User: The target is RNA 2',3'-cyclic phosphodiesterase from a Deltaproteobacteria bacterium.

Target sequence: MWRLFFAIDFPQRIRERLAQAQEDLRRRLPHKIRWVNPAQIHLTLRFLGETPEPRVEGLVSAVVEALVDVAPFEVEVSDLGAFPDWRRPRVLWAGISEGAAVLSRVHDRIEGVVRAAGWPPEKPFSPHVTLGRVKRLQGRGDIPSDIPSDFGRCRITELILHRSILTPAGPEYTPVARIPLASPSP

Starting minibinder: MYGEVTIERRGSVLATLDYEKRRDGSLWIEIRVARDPRASRADVRRALRILRRARRLLERRLA

Predicted structure:
């Protein structure tokens, strides 16, 4: 059994800006928060959970085919938010200000593949980049209106099937497959 | 159009599939196996099963 998810990874320059936002939020919010390791910051496209290893083979192949007509595209990572809200946050995140529609199409293609393979439907997709998870609410934090929240633009050319392995130091992610979007011929 | 599928384990590339649909209508697909001594034979066989299945699907879709 492998704990798997499809994701988009970000270049180091975006991850560094997101790490700065994590530090700024840590100074402003009183809550006990488990922060995502900056090297592991990603956008989850579809969580699969515990997956029998033989099932991985069919999923990867089918997703390759399902995305063959999706071209690489630009995303812009910006804004800070919280689920459900800043008053009683459980998840702190950075948003997607450009490229969200294409990310949703990619998610929908993956969802179609995994649903056909017998996975239950997932909640509606809301593209976001998780920065931290609130462990315990403490006091009332300020709504952060003055923290820099432009994290940059990048071109998405592939998605990654990651395996998540829990260790004493937290989760570790290791790629299982890199699945390209289709580049146009020269 | 073109793309590259990569299968990995424990930080090592096991195999890749490269495809190109050329302007003359031909489809070119290449599967390459990386010989990493840390990779088990079972891992490589699984990677090849994934990529051979992907090749069949791409041939049907793009041919």
């Amino acid at each position: 059994m492998w704990r798997l998810f499809f994701a988009i990874d970000f270049p180091q320059r975006i991850r560094e800006r997101l790490a700065q936002a994590q530090e700024d939020l840590r100074r402003r919010l009183p809550h006990k928060i488990r922060w995502v390791n900056p090297a592991q910051i990603h956008l989850t496209l579809r969580f699969l959970g515990e997956t029998p290893e033989p099932r991985v083979e069919g999923l990867v192949s089918a997703v390759v085919e399902a995305l063959v007509d999706v071209a690489p595209f630009e995303v812009e990572v910006s804004d800070l938010g919280a689920f459900p809200d800043w008053r009683r946050p459980r998840v702190l995140w950075a948003g997607i200000s450009e490229g969200a529609a294409v990310l949703s199409r990619v998610h929908d293609r993956i969802e179609g593949v995994v649903r056909a393979a017998g996975w239950p439907p997932e909640k509606p997709f809301s593209p976001h980049v998780t920065l931290g998870r609130v462990k315990r609410l403490q006091g009332r934090g300020d709504i952060p209106s003055d923290i820099p929240s432009d994290f940059g633009r990048c071109r998405i050319t592939e998605l990654i099937l990651h395996r998540s392995i829990l260790t004493p130091a937290g989760p570790e992610y290791t790629p299982v497959a890199r699945i390209p979007l289709a580049s146009p011929s020269p | 159009m073109y793309g590259e599928v990569t299968i990995e384990r424990r930080g090592s590339v096991l195999a890749t599939l490269d495809y190109e649909k050329r302007r003359d209508g031909s489809l070119w697909i290449e599967i390459r196996v990386a010989r990493d001594p840390r990779a088990s034979r079972a891992d490589v066989r699984r990677a090849l099963r994934i990529l051979r299945r992907a090749r069949r699907l791409l041939e049907r879709r793009l041919a």

Expert: Every structure and change in binding discussed here is a prediction, not a measurement.

User: The first candidate is Y19->D, in the binder's second strand, where the tyrosine rests against target V68. Is predicted binding increased, decreased or unchanged?

Expert: Decreased, by a wide margin. The candidate cannot be placed reliably on the target, so its contacts are unknown. A short, charged side chain probably suits this greasy spot much less than a large aromatic ring does. The starting design remains the reference, our best so far.

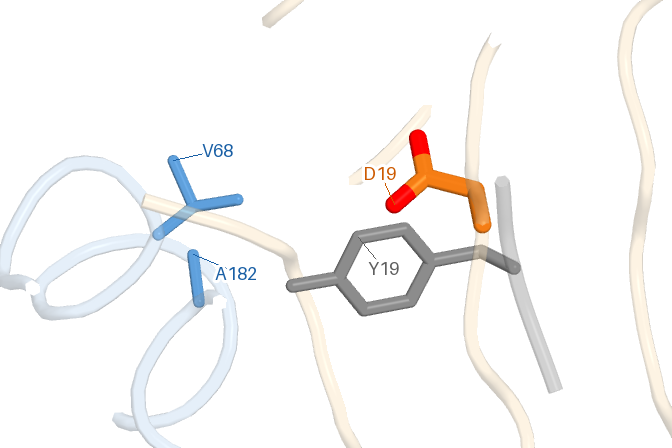
Y19->D laid onto the earlier pose near target V68 and A182, with the old side chain gray, the new one orange and target residues blue. Dashes in these pictures mark polar contacts in a single prediction; the text follows the consensus of the predictions, so the two can differ.

User: In the binder's first strand, Y2 makes a backbone hydrogen bond with target S183 and lies against S183 and P184. Would you expect Y2->R to help engagement?

Expert: Yes, it is predicted to help greatly, and this candidate becomes the reference. Arginine keeps both interactions with target S183 and reaches P186 instead of P184. Binder M1 gains contact with target V68, although a few contacts elsewhere fade. A long, flexible side chain may follow the target's tail better than a rigid ring.

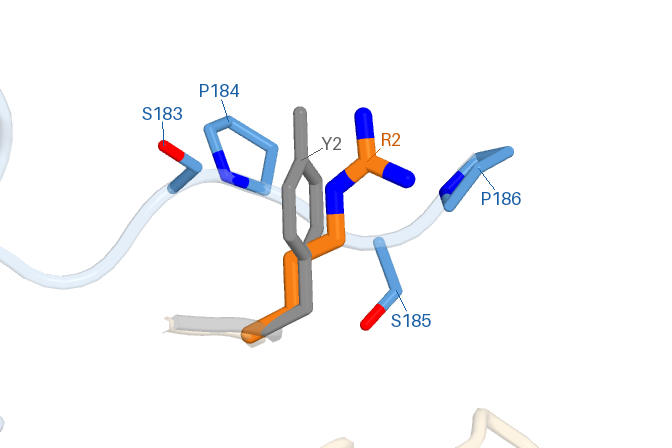
Y2->R beside target S183, P184, S185 and P186.

User: L62, at the end of the binder's helix, touches target V68. With L62->G, how would the binder fare?

Expert: Likely worse than the reference. Glycine makes no lasting contact, binder L58 shifts from target V64 to V68, and binder R61 loses its hydrogen bond to the backbone of target E65. Removing the leucine probably costs hydrophobic cover and loosens the end of the helix.

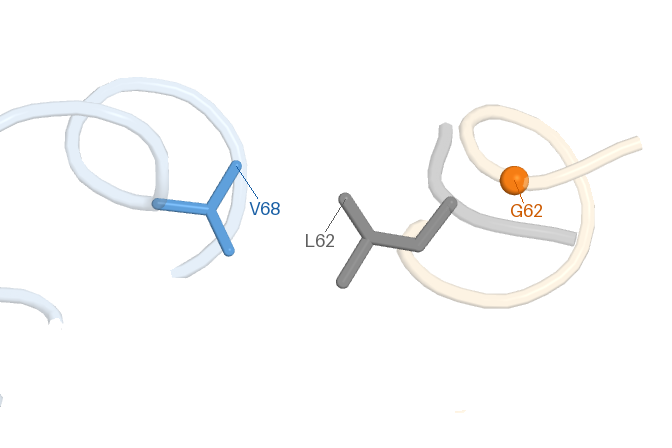
L62->G next to target V68.

User: Binder R2 pairs with the backbone of target S183 and touches S183 and P186. Should R2->L go into affinity maturation?

Expert: No; it is predicted to undermine binding. Leucine preserves the interactions with target S183 but loses P186. Of tyrosine, leucine and arginine, only arginine rests against that proline, so its reach or its polar character may be the advantage.

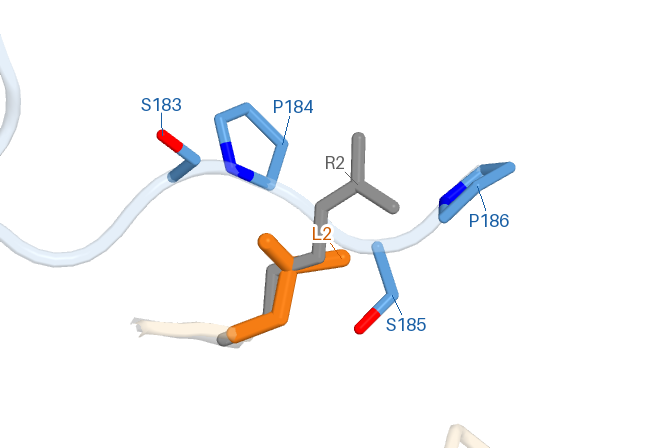
R2->L alongside target residues S183 through P186.

User: E8, in the binder's first strand, touches target P175 and R178, forms a salt bridge with R178 and pairs with the backbone of V176. Is E8->P likely to reinforce the interaction?

Expert: No, the predicted interaction is left about as it is. Proline sits against target P175 and V176, without the salt bridge or backbone hydrogen bond, while binder R53 gains a salt bridge with target E57. The new contacts may offset the losses. The reference keeps E8.

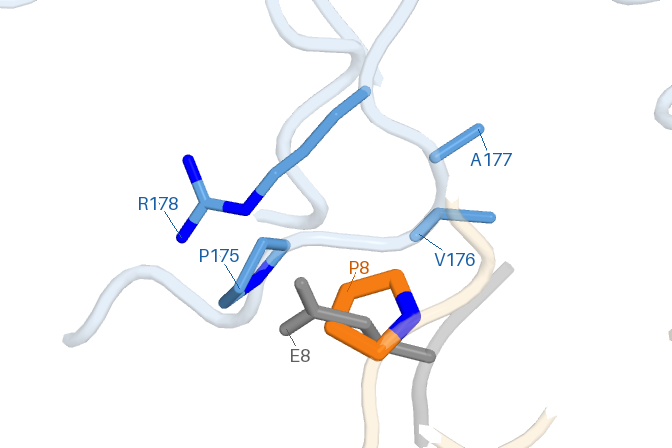
E8->P with target P175, V176, A177 and R178.

User: Next along that strand, binder R9 leans on target W2 and sits near the like-charged R163. Does R9->L reduce affinity?

Expert: No, computed affinity seems steady. Leucine only grazes target W2 and P175. Relief from charge repulsion may balance the weaker packing, and the replacement is not carried forward.

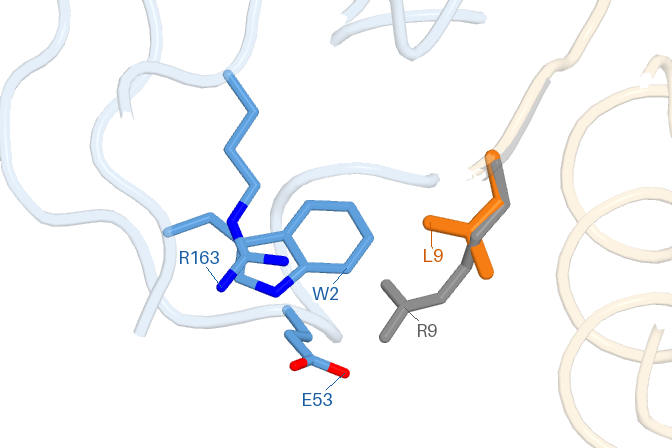
R9->L near target W2, E53 and R163.

User: R46, in the binder's helix, contacts target W2, E53 and E57, with a salt bridge to E53. How would you classify the effect of R46->P?

Expert: Predicted binding is sharply decreased. Proline holds no consistent contact with the target. It cannot span the distance that arginine does, and because it lacks a backbone amide hydrogen, it may also distort the helix.

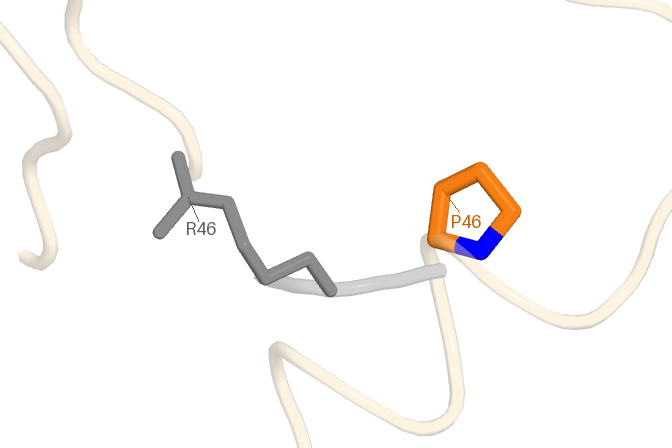
R46->P with the old binder laid onto the new pose and no target residue close enough to draw.

User: K21, in the binder's second strand, hydrogen-bonds through its backbone to target S185. Would you expect K21->A to help?

Expert: No, it is expected to hinder engagement severely. No dependable bound arrangement emerges. Alanine could make the same backbone bond, so the known contact does not explain this result.

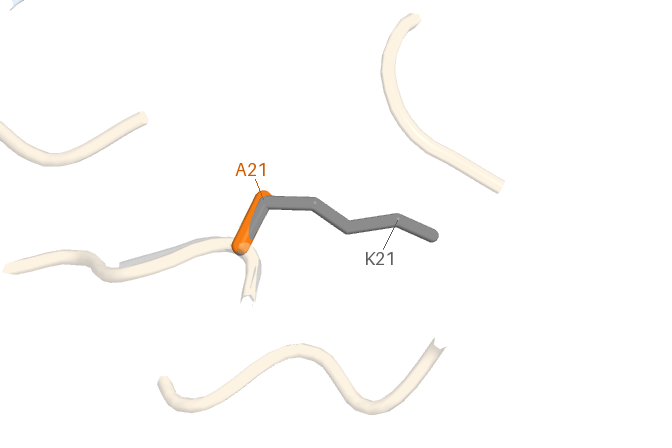
K21->A, with no target residue near enough to show.

User: Binder L58 sits in the helix against target V64. How would a candidate carrying L58->F compare?

Expert: Likely far worse than the reference. Its position on the target is too uncertain for contacts to be read. One possibility is that the space beside target V64 accepts leucine but cannot comfortably hold a broader, rigid ring.

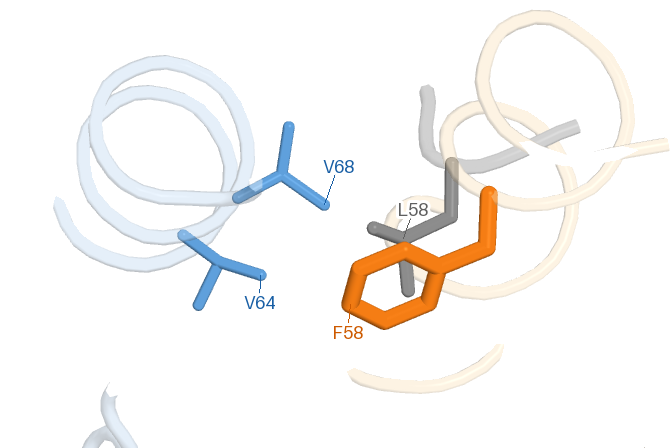
L58->F beside target V64 and V68.

User: G3, in the binder's first strand, only brushes target P180. Does G3->R belong in the maturation round?

Expert: No; modelled binding suffers badly. Arginine touches target P180 and A182 and hydrogen-bonds to S183 and the backbone of L181. However, binder M1 loses its hold on target V68, A182 and S185. The large side chain appears to displace a neighbour whose contacts are worth more than its own.

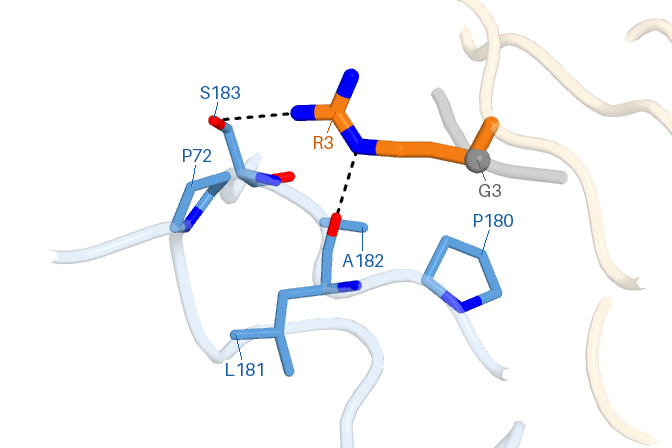
G3->R among target P72, P180, L181, A182 and S183.

User: Back to binder E8, with its salt bridge to target R178 and its contacts at P175 and V176. Is E8->K likely to strengthen the interaction?

Expert: No, the prediction is a much weaker interaction, with no trustworthy placement. Since proline is tolerated here, losing the salt bridge is unlikely to be the whole cause. More plausibly, lysine brings a positive charge close to target R178 and is repelled.

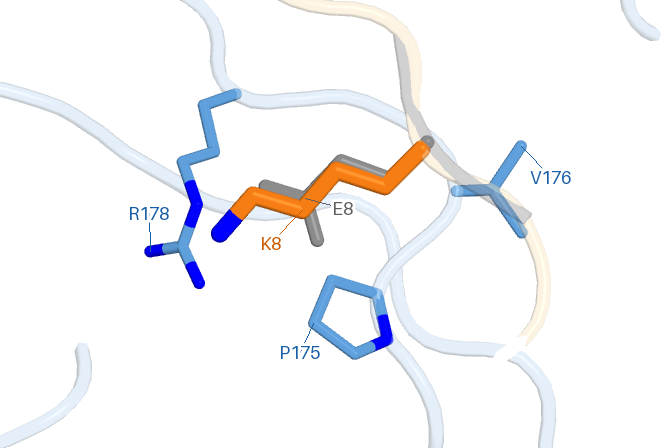
E8->K laid onto the earlier pose beside target P175, V176 and R178.

User: E20, in the binder's second strand, makes glancing contact with target S185 and P186. Does E20->Q lower affinity?

Expert: No, predicted affinity holds about level. Glutamine skims the same two residues, suggesting that the negative charge matters little at this edge of the interface. The reference stays as it is.

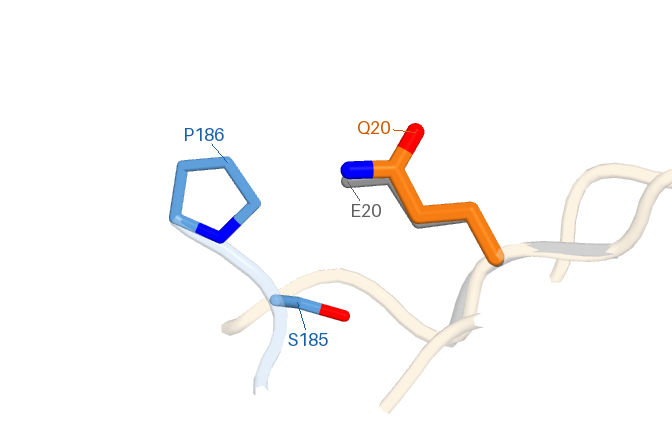
E20->Q near target S185 and P186.

User: In the reference, binder Y19 has only faint contact with target V68, P180 and A182. Does Y19->H leave binding increased, decreased or unchanged?

Expert: Greatly decreased, according to the prediction. Histidine retains just a light touch on target V68, and binder R61 ends up near the like-charged target R109. With both aspartate and histidine faring poorly, the larger tyrosine may be supporting the packing around it, despite its modest direct contact.

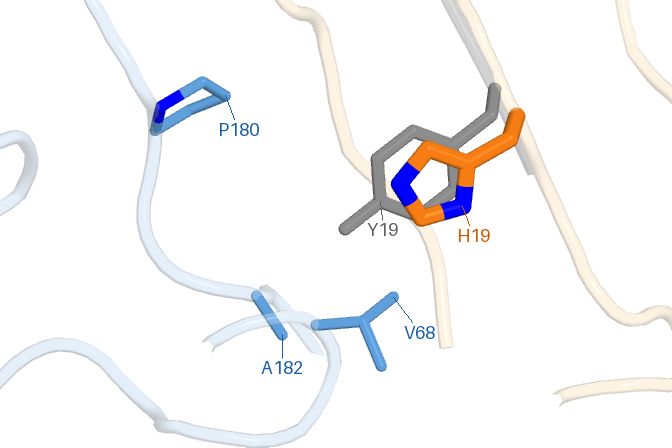
Y19->H with target V68, P180 and A182.

User: Its neighbour on the binder strand, D18, has no persistent target contact. Would you expect D18->S to aid engagement?

Expert: No, modelled engagement seems unaffected. Serine also stays clear of the target, which probably explains the tolerance. Binder Y19 settles against target V68, but with no evident benefit, and D18 is retained.

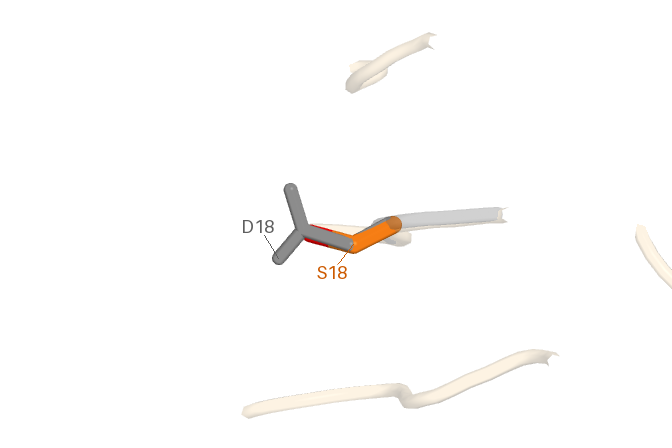
D18->S, with no target residue within drawing range.

User: Binder R46 lies against target W2, E53 and E57 and pairs its charge with E53. Were the binder to carry R46->W, how would it fare?

Expert: Likely better than the reference, so this candidate, carrying Y2->R/R46->W, takes its place. Tryptophan nestles against target W2, V56 and V176. Binder R9 now forms a salt bridge with target E53 and no longer sits close to R163. The broad ring probably suits this hydrophobic patch, offering a surface that proline cannot, while R9 takes over the charge pairing.

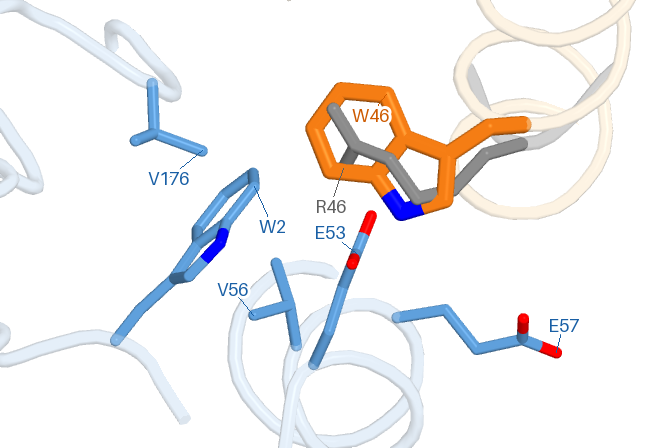
R46->W amid target W2, E53, V56, E57 and V176.

User: L57, in the binder's helix, rests on target S61 and E65. Should L57->F go into affinity maturation?

Expert: No; it is computed to weaken binding substantially. Phenylalanine keeps both contacts and adds target A62, while packing against target E57 passes from binder R53 to W46 and R49. The ring may nudge the helix out of its preferred seat, although the contacts alone do not account for so large a drop.

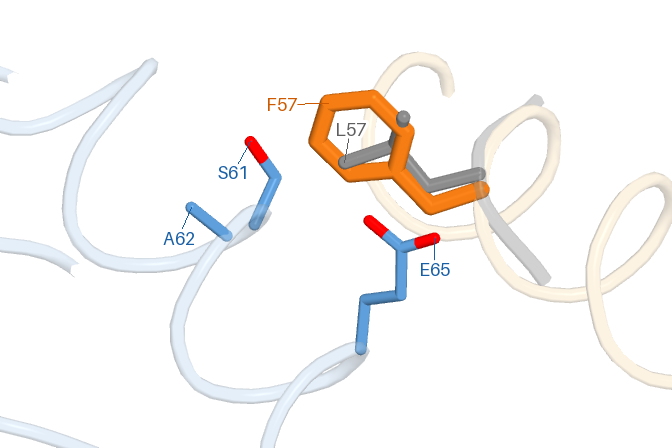
L57->F against target S61, A62 and E65.

User: Binder R55 is also in the helix but makes no regular contact with the target. Is R55->K likely to reinforce the interaction?

Expert: No, it is expected to stay much the same. Lysine likewise keeps off the target, and it preserves the positive charge, so probably little is disturbed. The reference keeps R55.

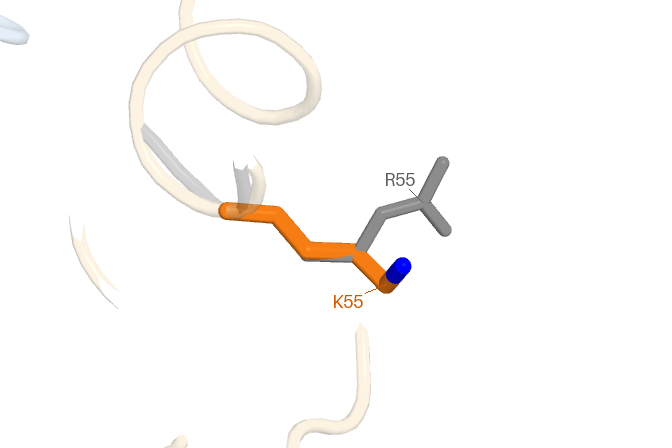
R55->K, with no target residue close enough to appear.

User: With W46 now in the binder, L58 still touches target V64. Does L58->F reduce affinity in this background?

Expert: Yes, predicted affinity falls steeply. Phenylalanine reaches both target V64 and V68, but binder M1 loses target V68, binder A54 loses target S61, and packing around target E57 rearranges. The poor showing in both backgrounds suggests that the ring crowds this part of the interface.

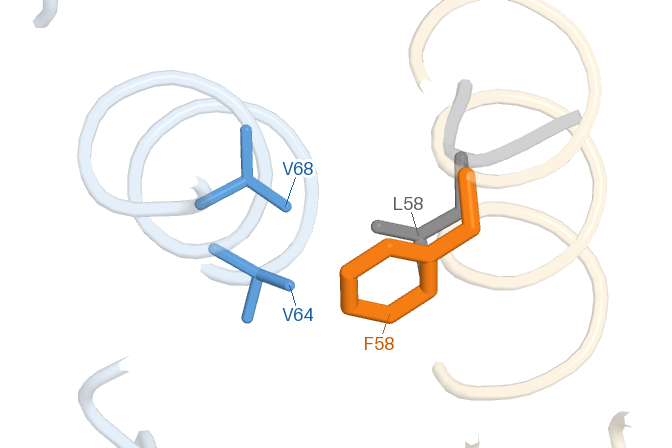
L58->F in the W46 binder, beside target V64 and V68.

User: Which design comes out best overall?

Expert: The candidate with Y2->R/R46->W, which is predicted to bind far better than the starting design and has a confidently modelled interface.

Final sequence: MRGEVTIERRGSVLATLDYEKRRDGSLWIEIRVARDPRASRADVRWALRILRRARRLLERRLA

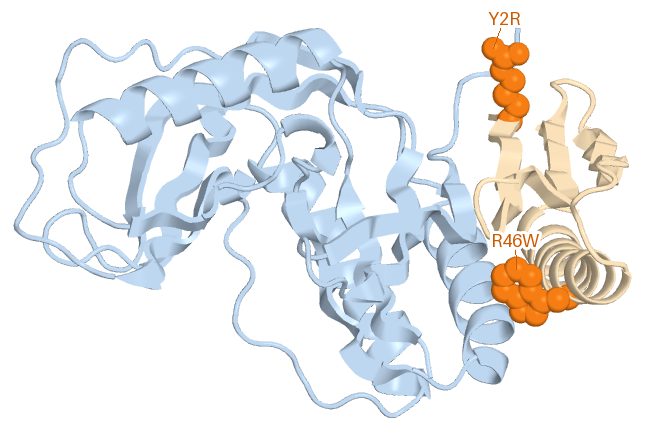
The whole final complex, with the target pale blue, the binder pale orange and the side chains from Y2->R/R46->W as orange spheres.

User: What does this target want from a binder?

Expert: The predictions favor a strand that runs along the target's last strand and tail, together with a helix that lies against the target's helix. On the strand, binder R2, T6 and E8 pair with the backbones of target S183, R178 and V176, while binder M1, V5 and I7 supply hydrophobic contact. Arginine does best of the residues tried at binder position 2, and glycine at position 3 seems to leave room for M1. Position 8 accepts glutamate or proline, and position 9 arginine or leucine.

On the binder's helix, the predictions favor tryptophan at 46, facing target W2, V56 and V176, and leucines at 57, 58 and 62 along target S61, V64, E65 and V68. Binder R49, R53 and R61 complement the acidic target E57 and D69, although no candidate tests them. In the binder's second strand, Y19 and K21 are best kept, whereas the mild replacements at 18 and 20, like the one at helix position 55, make little difference.

The predictions argue against lysine facing target R178, arginine at binder position 3, smaller polar residues at 19, proline at 46, glycine at 62 and phenylalanine at 57 or 58. A larger side chain appears to help where a hydrophobic patch has room for it, and to hurt where it unseats its neighbours.